Interviewer: The target is a type II toxin-antitoxin system RelE/ParE family toxin from Maricaulis.

Target sequence: MKRVRWSSRAGRDMTEAHDFIAQDDADAALRMILTVESATEYLLTYPSMGRQGRLKNTRELVIPHLPYLIVYRSASSEVEILRLLHTSRDRSK

Starting nanobody, numbered sequentially along the chain: QVQLVESGGGLVQAGGSLRLSCAASGFTFRILAMYWYRQAPGKEREWVAAISWSTGRTEYADSVKGRFTISRDNAKNTVYLQMNSLKPEDTAVYYCYVFSGGRYWGQGTQVTVSA

Predicted complex (target, then binder):
């Protein structure tokens, strides 16, 4: 695995999550971004660490200590981030 | 289209200072954050510092806290890294990184700190 790639939808998810948190805590919003990005780098080493996702050929990684998860797909040359979802509000999407 | 232009790298003696710049252009999505990463020979790339574009809040890796300062000029879409009290272990290629609807990396600039 050589790189992490974000889909356009997941990129919007990241921005929306940051902006939502930043309304109340701008430092936490930045730390959320850093935590999510660190988790996606871990998927380069451990692409199967997430659980089997709701969609075929996807996996879900719950972000430690945050109410978010990553929906992703792994392939030989990349890990594709498909969504960043809030665990209680966005899981059906 | 999307361009990240890094500058400011070079050779410096331990205890010295350098200032890196990274100018971003060609983005059609909102820039969410800009970052500095570095990679020393034979090591994995590591995060150094980040700044949120809209809020201006900053975070630093423990290894550089107190010595490095990230800053921005939103009008110029430029991020800076002021590196003070440099140590030989700071020797690396330094990469600018932008999150804007996805990941964008600069080509890197070499920083070499001699003992």
């Amino acid at each position: 695995m050589k790189r992490v790639r974000w889909s356009s939808r997941a990129g919007r998810d990241m921005t929306e999550a940051h902006d939502f948190i930043a309304q109340d805590d701008a430092d936490a919003a930045l730390r959320m971004i850093l935590t999510v990005e660190s988790a996606t780098e871990y998927l380069l080493t451990y692409p199967s660490m997430g659980r089997q996702g709701r969609l075929k050929n996807t996996r879900e990684l719950v972000i430690p200590h945050l109410p978010y998860l990553i929906v992703y797909r792994s392939a030989s040359s990349e890990v594709e981030i498909l969504r960043l979802l809030h665990t209680s509000r966005d899981r059906s999407k | 289209q999307v361009q990240l232009v890094e500058s400011g790298g070079g050779l410096v003696q331990a205890g010295g200072s350098l200032r890196l710049s990274c100018a971003a252009s060609g983005f059609t999505f909102r820039i969410l954050a800009m970052y500095w990463y570095r990679q020393a020979p034979g090591k994995e790339r590591e995060w150094v510092a980040a700044i949120s574009w809209s809020t201006g809040r900053t975070e630093y890796a423990d290894s550089v806290k107190g010595r490095f300062t990230i800053s921005r000029d939103n009008a110029k879409n430029t991020v800076y890294l002021q590196m003070n009290s440099l140590k030989p272990e700071d020797t690396a290629v330094y990469y600018c990184y932008v999150f804007s609807g996805g990941r964008y990396w600069g080509q890197g600039t070499q920083v070499t700190v001699s003992a």

Designer: Every structure and binding effect here is predicted rather than measured.

Interviewer: Were the binder to carry S54D/T58D, how would it fare against the starting baseline?

Designer: Likely worse. In CDR2, S54 only grazes target H18, and aspartate there brings a negative charge near target D19, which may repel it. Position 58 stays at the fringe of target L30. Hydrogen bonds from binder Y35 to target E37 and binder S52 to target H18 also disappear. Neither swap can be blamed alone.

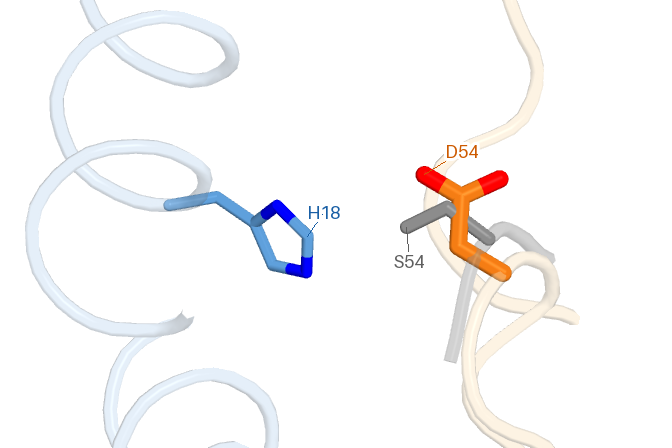
S54D near target H18, with the old side chain gray, the new one orange and target residues blue. Dashes in these pictures mark polar contacts in a single prediction; the text counts only contacts that most of the models share.

Interviewer: Is the A50P/F99L design worse at binding than the baseline?

Designer: No, they're predicted to be comparable. Proline in CDR2 fits more closely than alanine against target L30 and L34. In CDR3, leucine keeps phenylalanine's contact with target M14 but trades W6 for E37. Target E37 also gains a salt bridge from binder R103 and loses its bond to binder Y35. These changes may cancel, and the baseline stays.

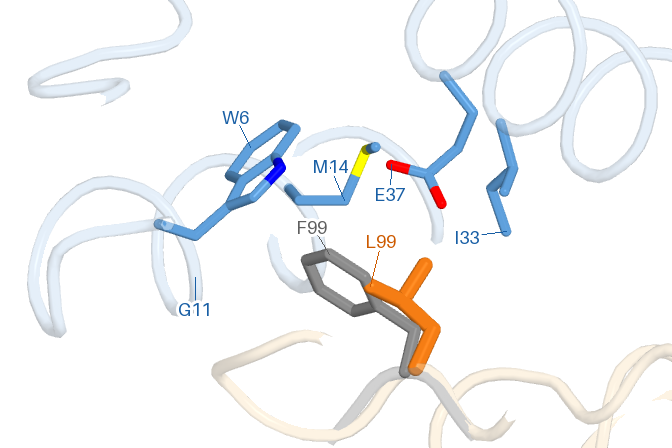
F99L among target W6, M14 and E37.

Interviewer: Characterise the effect of S54R/R57G on binding.

Designer: Strongly unfavourable, by prediction. Binder R57 lies against target A26 and D27 and forms a salt bridge with D27. Glycine gives that up, while the new arginine at 54 finds no lasting partner. Stripping the side chain from 57 is a plausible cost, though the swaps come together.

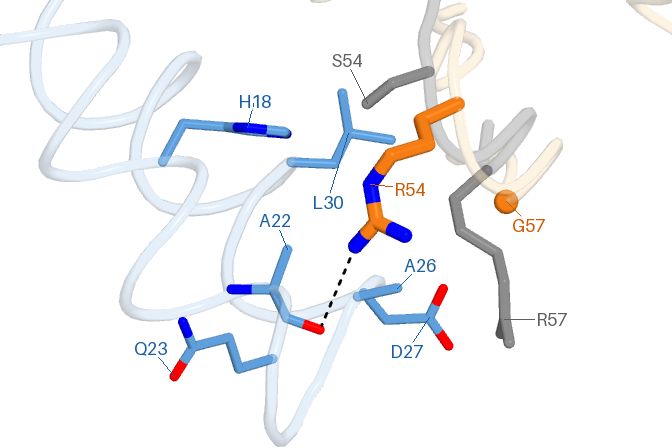
S54R/R57G near target H18, A26, D27 and L30.

Interviewer: What is the binding consequence of Y35H?

Designer: Improvement, as modelled, so H35 joins the baseline. This CDR1 tyrosine rests against target L34 and hydrogen-bonds to E37, whereas histidine only brushes both. The contacts don't explain the gain, although a smaller ring might let the surfaces settle together more easily.

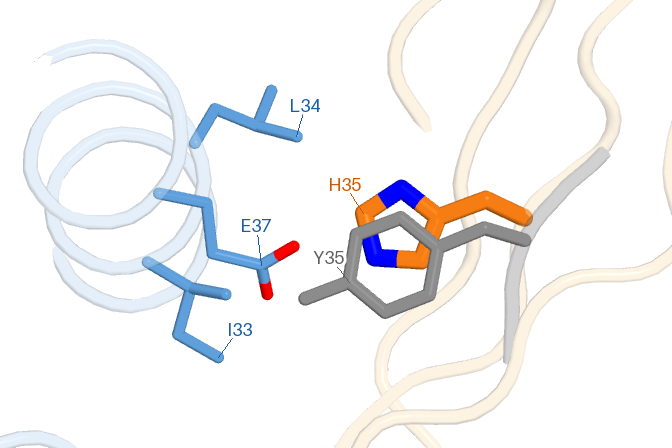
Y35H beside target L34 and E37.

Interviewer: How would the binder fare with S52T?

Designer: Likely on par with the baseline, which keeps serine. Threonine gives up the hydrogen bond to target H18 and leans against L30, a contact that suits its extra methyl group. Binder E59 also loses its salt bridge to target R31. The tie suggests that the bond to H18 is dispensable.

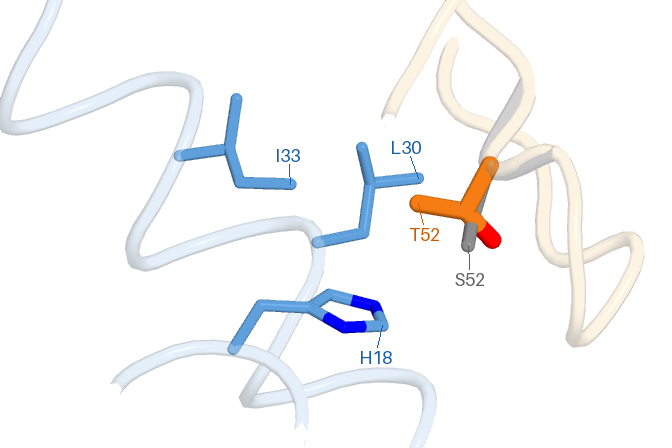
S52T near target H18, L30 and I33.

Interviewer: Does S54F bind worse than the baseline?

Designer: Yes, it's predicted to. Serine is already marginal to target H18, and phenylalanine finds nowhere stable to rest. Nearby, binder S52 shifts from bonding with target H18 to touching L30. Position 54 seems to offer a large hydrophobic ring no surface to bury itself against.

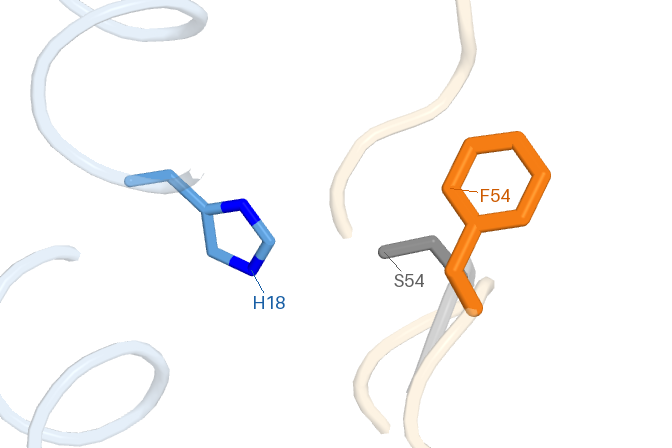
S54F near target H18.

Interviewer: What effect does G101P/R103V have?

Designer: An unfavourable one is expected. In CDR3, proline reaches target G11 and M14 more fully than glycine does. Valine, however, loses arginine's contacts with target V4 and W6 and its salt bridge to E41. Binder L32 also pulls away from target H18 and I33. Proline's rigidity may reshape the loop, but this pair can't establish that.

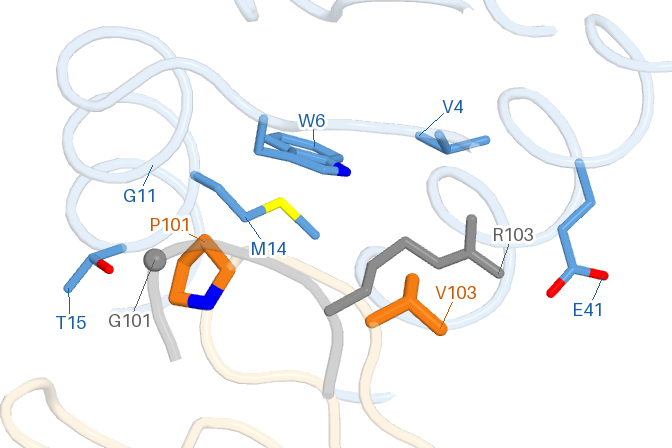
G101P/R103V near target V4, W6, G11, M14 and E41.

Interviewer: And T58S/Y97F?

Designer: Decline, the prediction says. Position 58 hardly meets target L30 with either side chain. In CDR3, Y97 lies against target E37 and hydrogen-bonds to it, while phenylalanine lacks the hydroxyl and keeps only a glancing contact. That looks the likelier cause, though it isn't isolated.

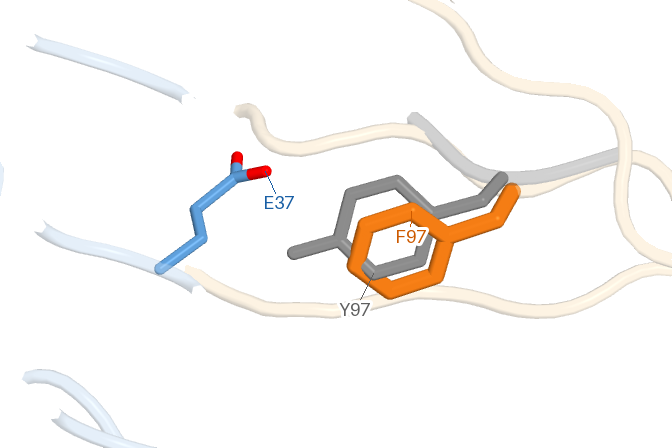
Y97F beside target E37.

Interviewer: Were the binder to carry F99I, how would it compare?

Designer: Probably level with the baseline, so F99 stays. Isoleucine retains target W6 and exchanges M14 for E37. Binder Y97 gains a hydrogen bond to target E41, while binder W47 loses touch with target L34. An aromatic ring apparently isn't essential at 99, since a branched hydrophobic side chain serves about as well.

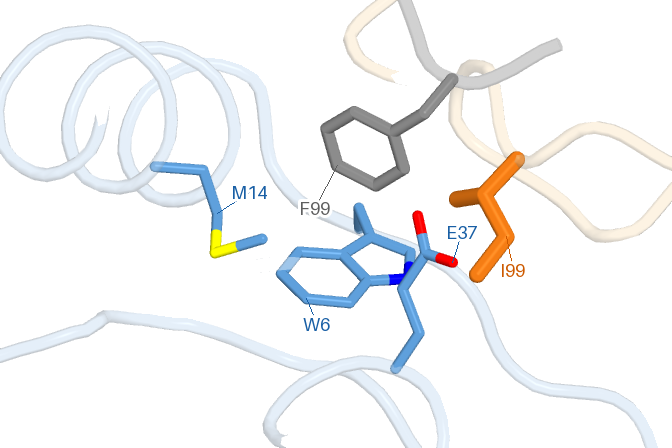
F99I among target W6, M14 and E37.

Interviewer: Is R103F worse at binding than the baseline?

Designer: Yes, worse in the prediction. Arginine stretches along target V4 and W6, on a strand, and pairs with E41. Phenylalanine keeps W6 and meets E37, but loses V4 and the salt bridge. A rigid ring may fit this spot poorly, and a new hydrogen bond from binder Y37 to target E37 doesn't make up the difference.

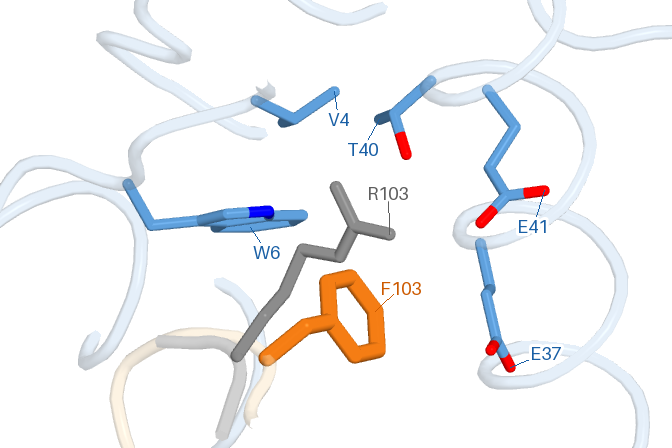
R103F near target V4, W6, E37 and E41.

Interviewer: Characterise the effect of F99Y.

Designer: Predicted binding suffers greatly. Tyrosine still sits against target W6 and M14, but binder Y97 loses both its hydrogen bond and its packing with target E37. The only addition is a hydroxyl, so I infer that this largely hydrophobic site has trouble accommodating the extra polar tip.

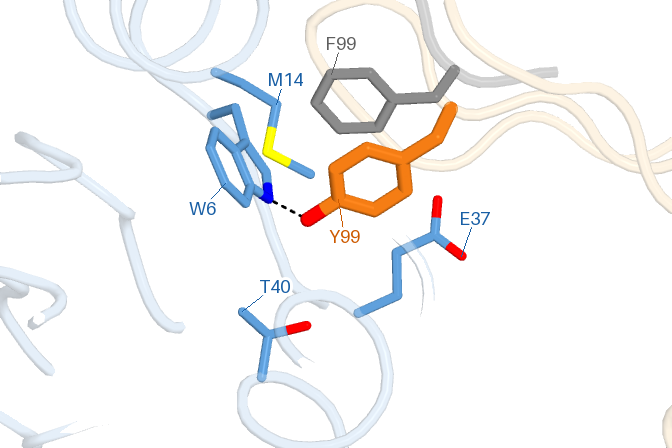
F99Y among target W6, M14 and E37.

Interviewer: How would you sum up E59N/F99Y?

Designer: A steep predicted decline. In the baseline, E59 of CDR2 lies along target L30, R31 and L34 and forms a salt bridge with R31, which neutral asparagine cannot do. The new complex is too uncertain for its contacts to be read. F99Y is already very costly alone, so this says little about E59N.

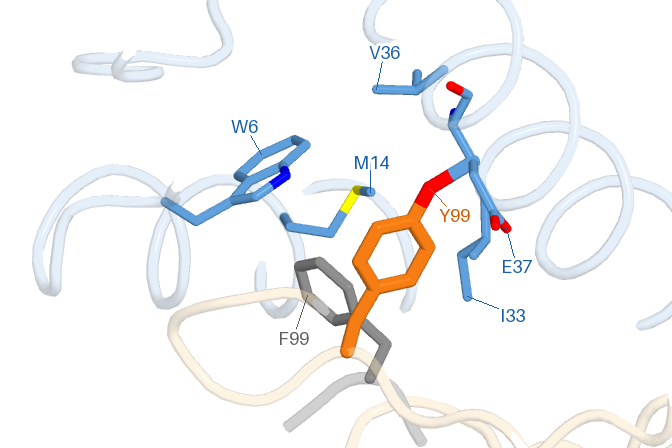
F99Y near target W6, M14, I33 and E37.

Interviewer: How would a binder carrying F29Y/R103V fare?

Designer: Likely better, and both swaps enter the baseline. In CDR1, tyrosine loosens phenylalanine's contact with target S8. Valine gives up the salt bridge to target E41 but this time holds on to V4 and W6, a hydrophobic patch that suits it. Binder S52 and Y97 lose their hydrogen bonds, so the contacts don't readily explain the gain. Neither swap earns the credit alone, but R103V's different showing alongside G101P suggests that context matters.

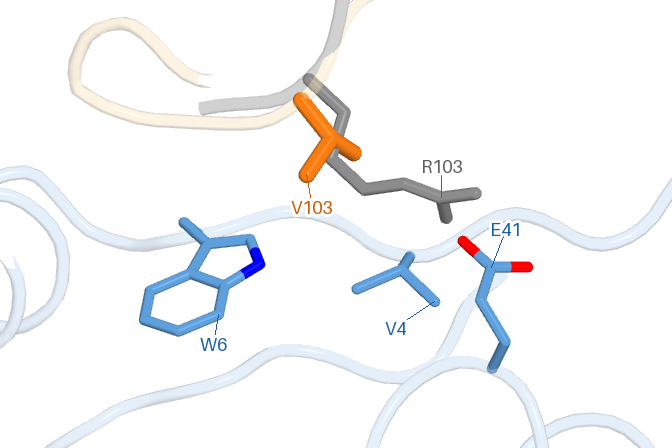
R103V beside target V4, W6 and E41.

Interviewer: Does S52K bind worse than this baseline?

Designer: Yes, far worse by prediction. Serine now only skims target H18 and L30, while lysine presses against both and hydrogen-bonds to H18. Yet binder T55 and R57 lose target A26, and binder A33 loses target I33. The long side chain may wedge CDR2 away from the target, costing more than its own contacts return.

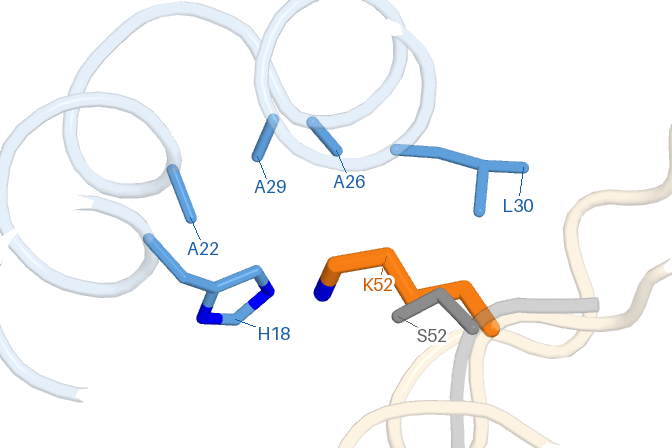
S52K among target H18, A26 and L30.

Interviewer: What is the effect of R57V?

Designer: Neutral, as computed, and the baseline keeps arginine. Valine loses the salt bridge to target D27 but still covers A26 and D27, and adds L30. Covering this helical surface may matter more than charge, which also fits the poor result of the design containing R57G.

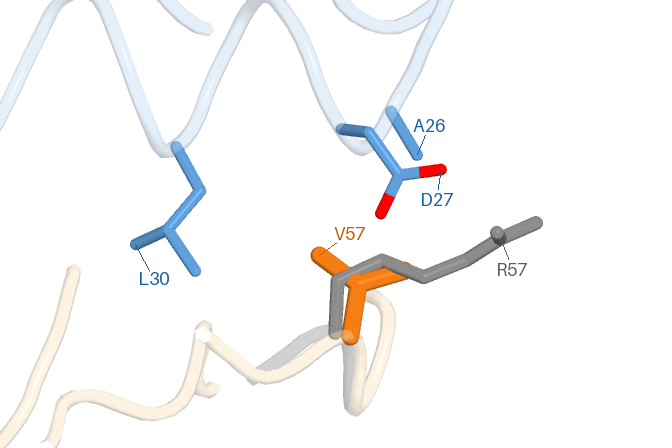
R57V against target A26, D27 and L30.

Interviewer: A verdict on H35Y/V103R?

Designer: Decline, and a large one is predicted. Both swaps restore starting residues. In the current baseline, H35 hydrogen-bonds to target E37, and tyrosine trades that for contact with L34. Arginine keeps target V4 and W6 and adds salt bridges to E37 and E41, while binder A33 loses target I33. Extra salt bridges evidently don't ensure a better design. The result agrees with the earlier preference for H35, though the swaps aren't separated here.

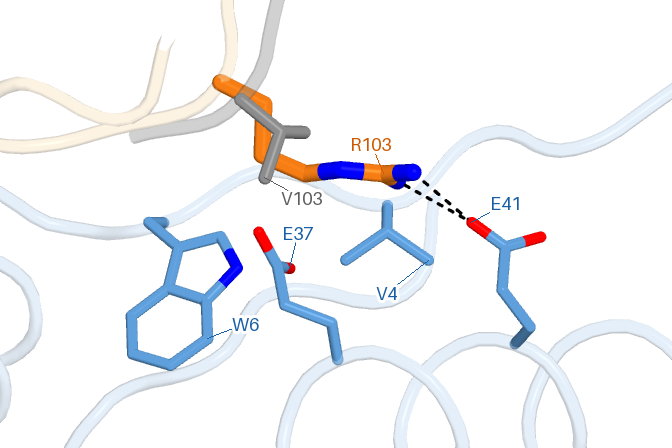
V103R near target V4, W6, E37 and E41.

Interviewer: Were the binder to carry F99G/G101M, how would it do?

Designer: Likely much worse. F99 now contacts target W6, M14 and E37, and glycine leaves that space largely unfilled. Methionine at 101 gains a firmer contact with target G11, but binder Y97 slips off target E37 and binder V103 off target W6. Losing the central hydrophobic side chain probably undermines its neighbours, although M101 could contribute.

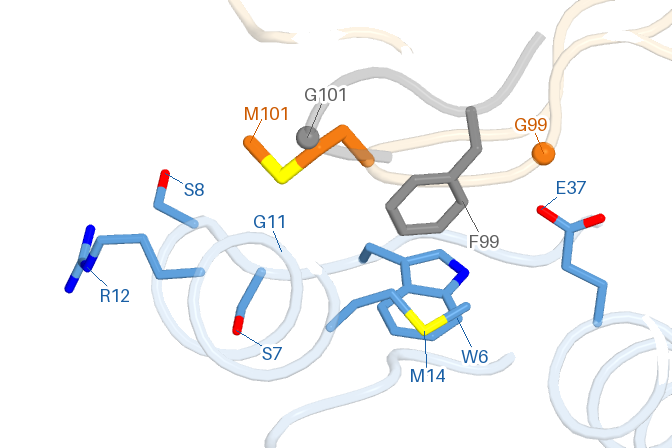
F99G/G101M near target W6, G11, M14 and E37.

Interviewer: Is F99M/V103W worse than the baseline?

Designer: Yes, it's expected to be much worse. Methionine keeps only target M14 among phenylalanine's partners. Tryptophan leaves target V4, spreads over W6, G11 and M14, and hydrogen-bonds to E37. It may be intruding on the space F99 filled. Binder E59 also loses its salt bridge to target R31, and the blame can't be divided between the swaps.

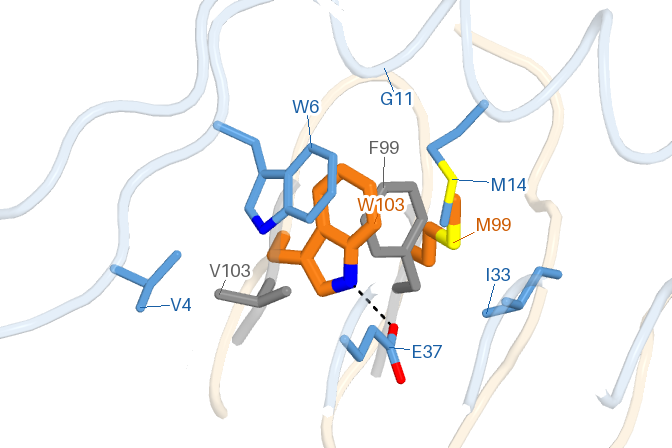
F99M/V103W among target V4, W6, G11, M14 and E37.

Interviewer: Characterise the effect of L32Y/Y97N.

Designer: Very unfavourable in the model. In CDR1, L32 nestles among target M14, T15, H18 and I33. Tyrosine keeps M14 and I33 and hydrogen-bonds to T15 and the backbone of G11, but loses H18. The shorter asparagine at 97 scarcely reaches target E37, and binder A33, W47 and V103 each lose packing. Crowding at 32, lost reach at 97, or both could be responsible.

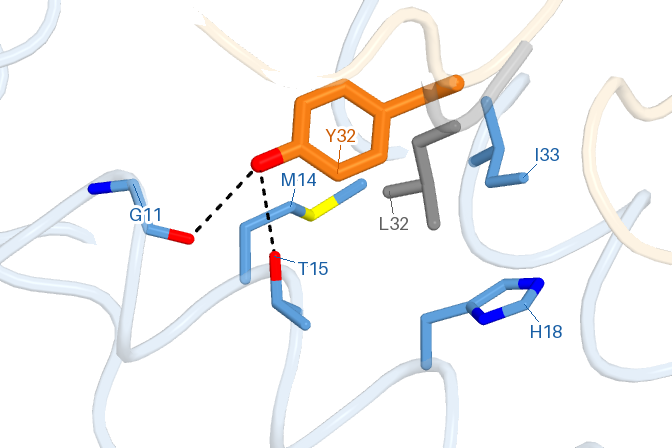
L32Y among target G11, M14, T15, H18 and I33.

Interviewer: Which design is best overall?

Designer: The one carrying F29Y/Y35H/R103V. It is predicted to bind better than the starting nanobody, and its interface is modelled with confidence.

Final sequence: QVQLVESGGGLVQAGGSLRLSCAASGFTYRILAMHWYRQAPGKEREWVAAISWSTGRTEYADSVKGRFTISRDNAKNTVYLQMNSLKPEDTAVYYCYVFSGGVYWGQGTQVTVSA

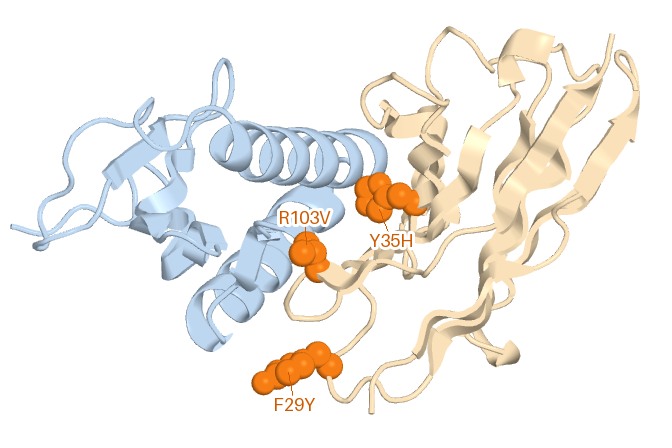
The whole final complex, with the target pale blue, the binder pale orange and the side chains that differ from the start as orange spheres.

Interviewer: What does this target want from a binder?

Designer: The predictions favour well-fitted hydrophobic side chains across its helices and the adjoining strand. Binder L32 and A33 cover the patch around target M14 and I33, and framework W47 meets target L34. Position 99 suits phenylalanine or isoleucine against target W6, and a compact valine at 103, adopted together with Y29, covers target V4 and W6.

Beside target E37, the predictions prefer histidine at binder 35 and support keeping tyrosine at 97. Binder R30, E59 and R57 pair with target D19, R31 and D27 respectively, although valine does about as well at 57. Position 52 is best kept small, as serine or threonine.

They argue against tyrosine at 99, lysine at 52 and phenylalanine at 54 or 103. Less certainly, because those swaps come in pairs, they discourage glycine at 57 or 99, tryptophan at 103 and charge at 54. Throughout, an added hydrogen bond or salt bridge is a poor guide to predicted binding when the surrounding packing is lost.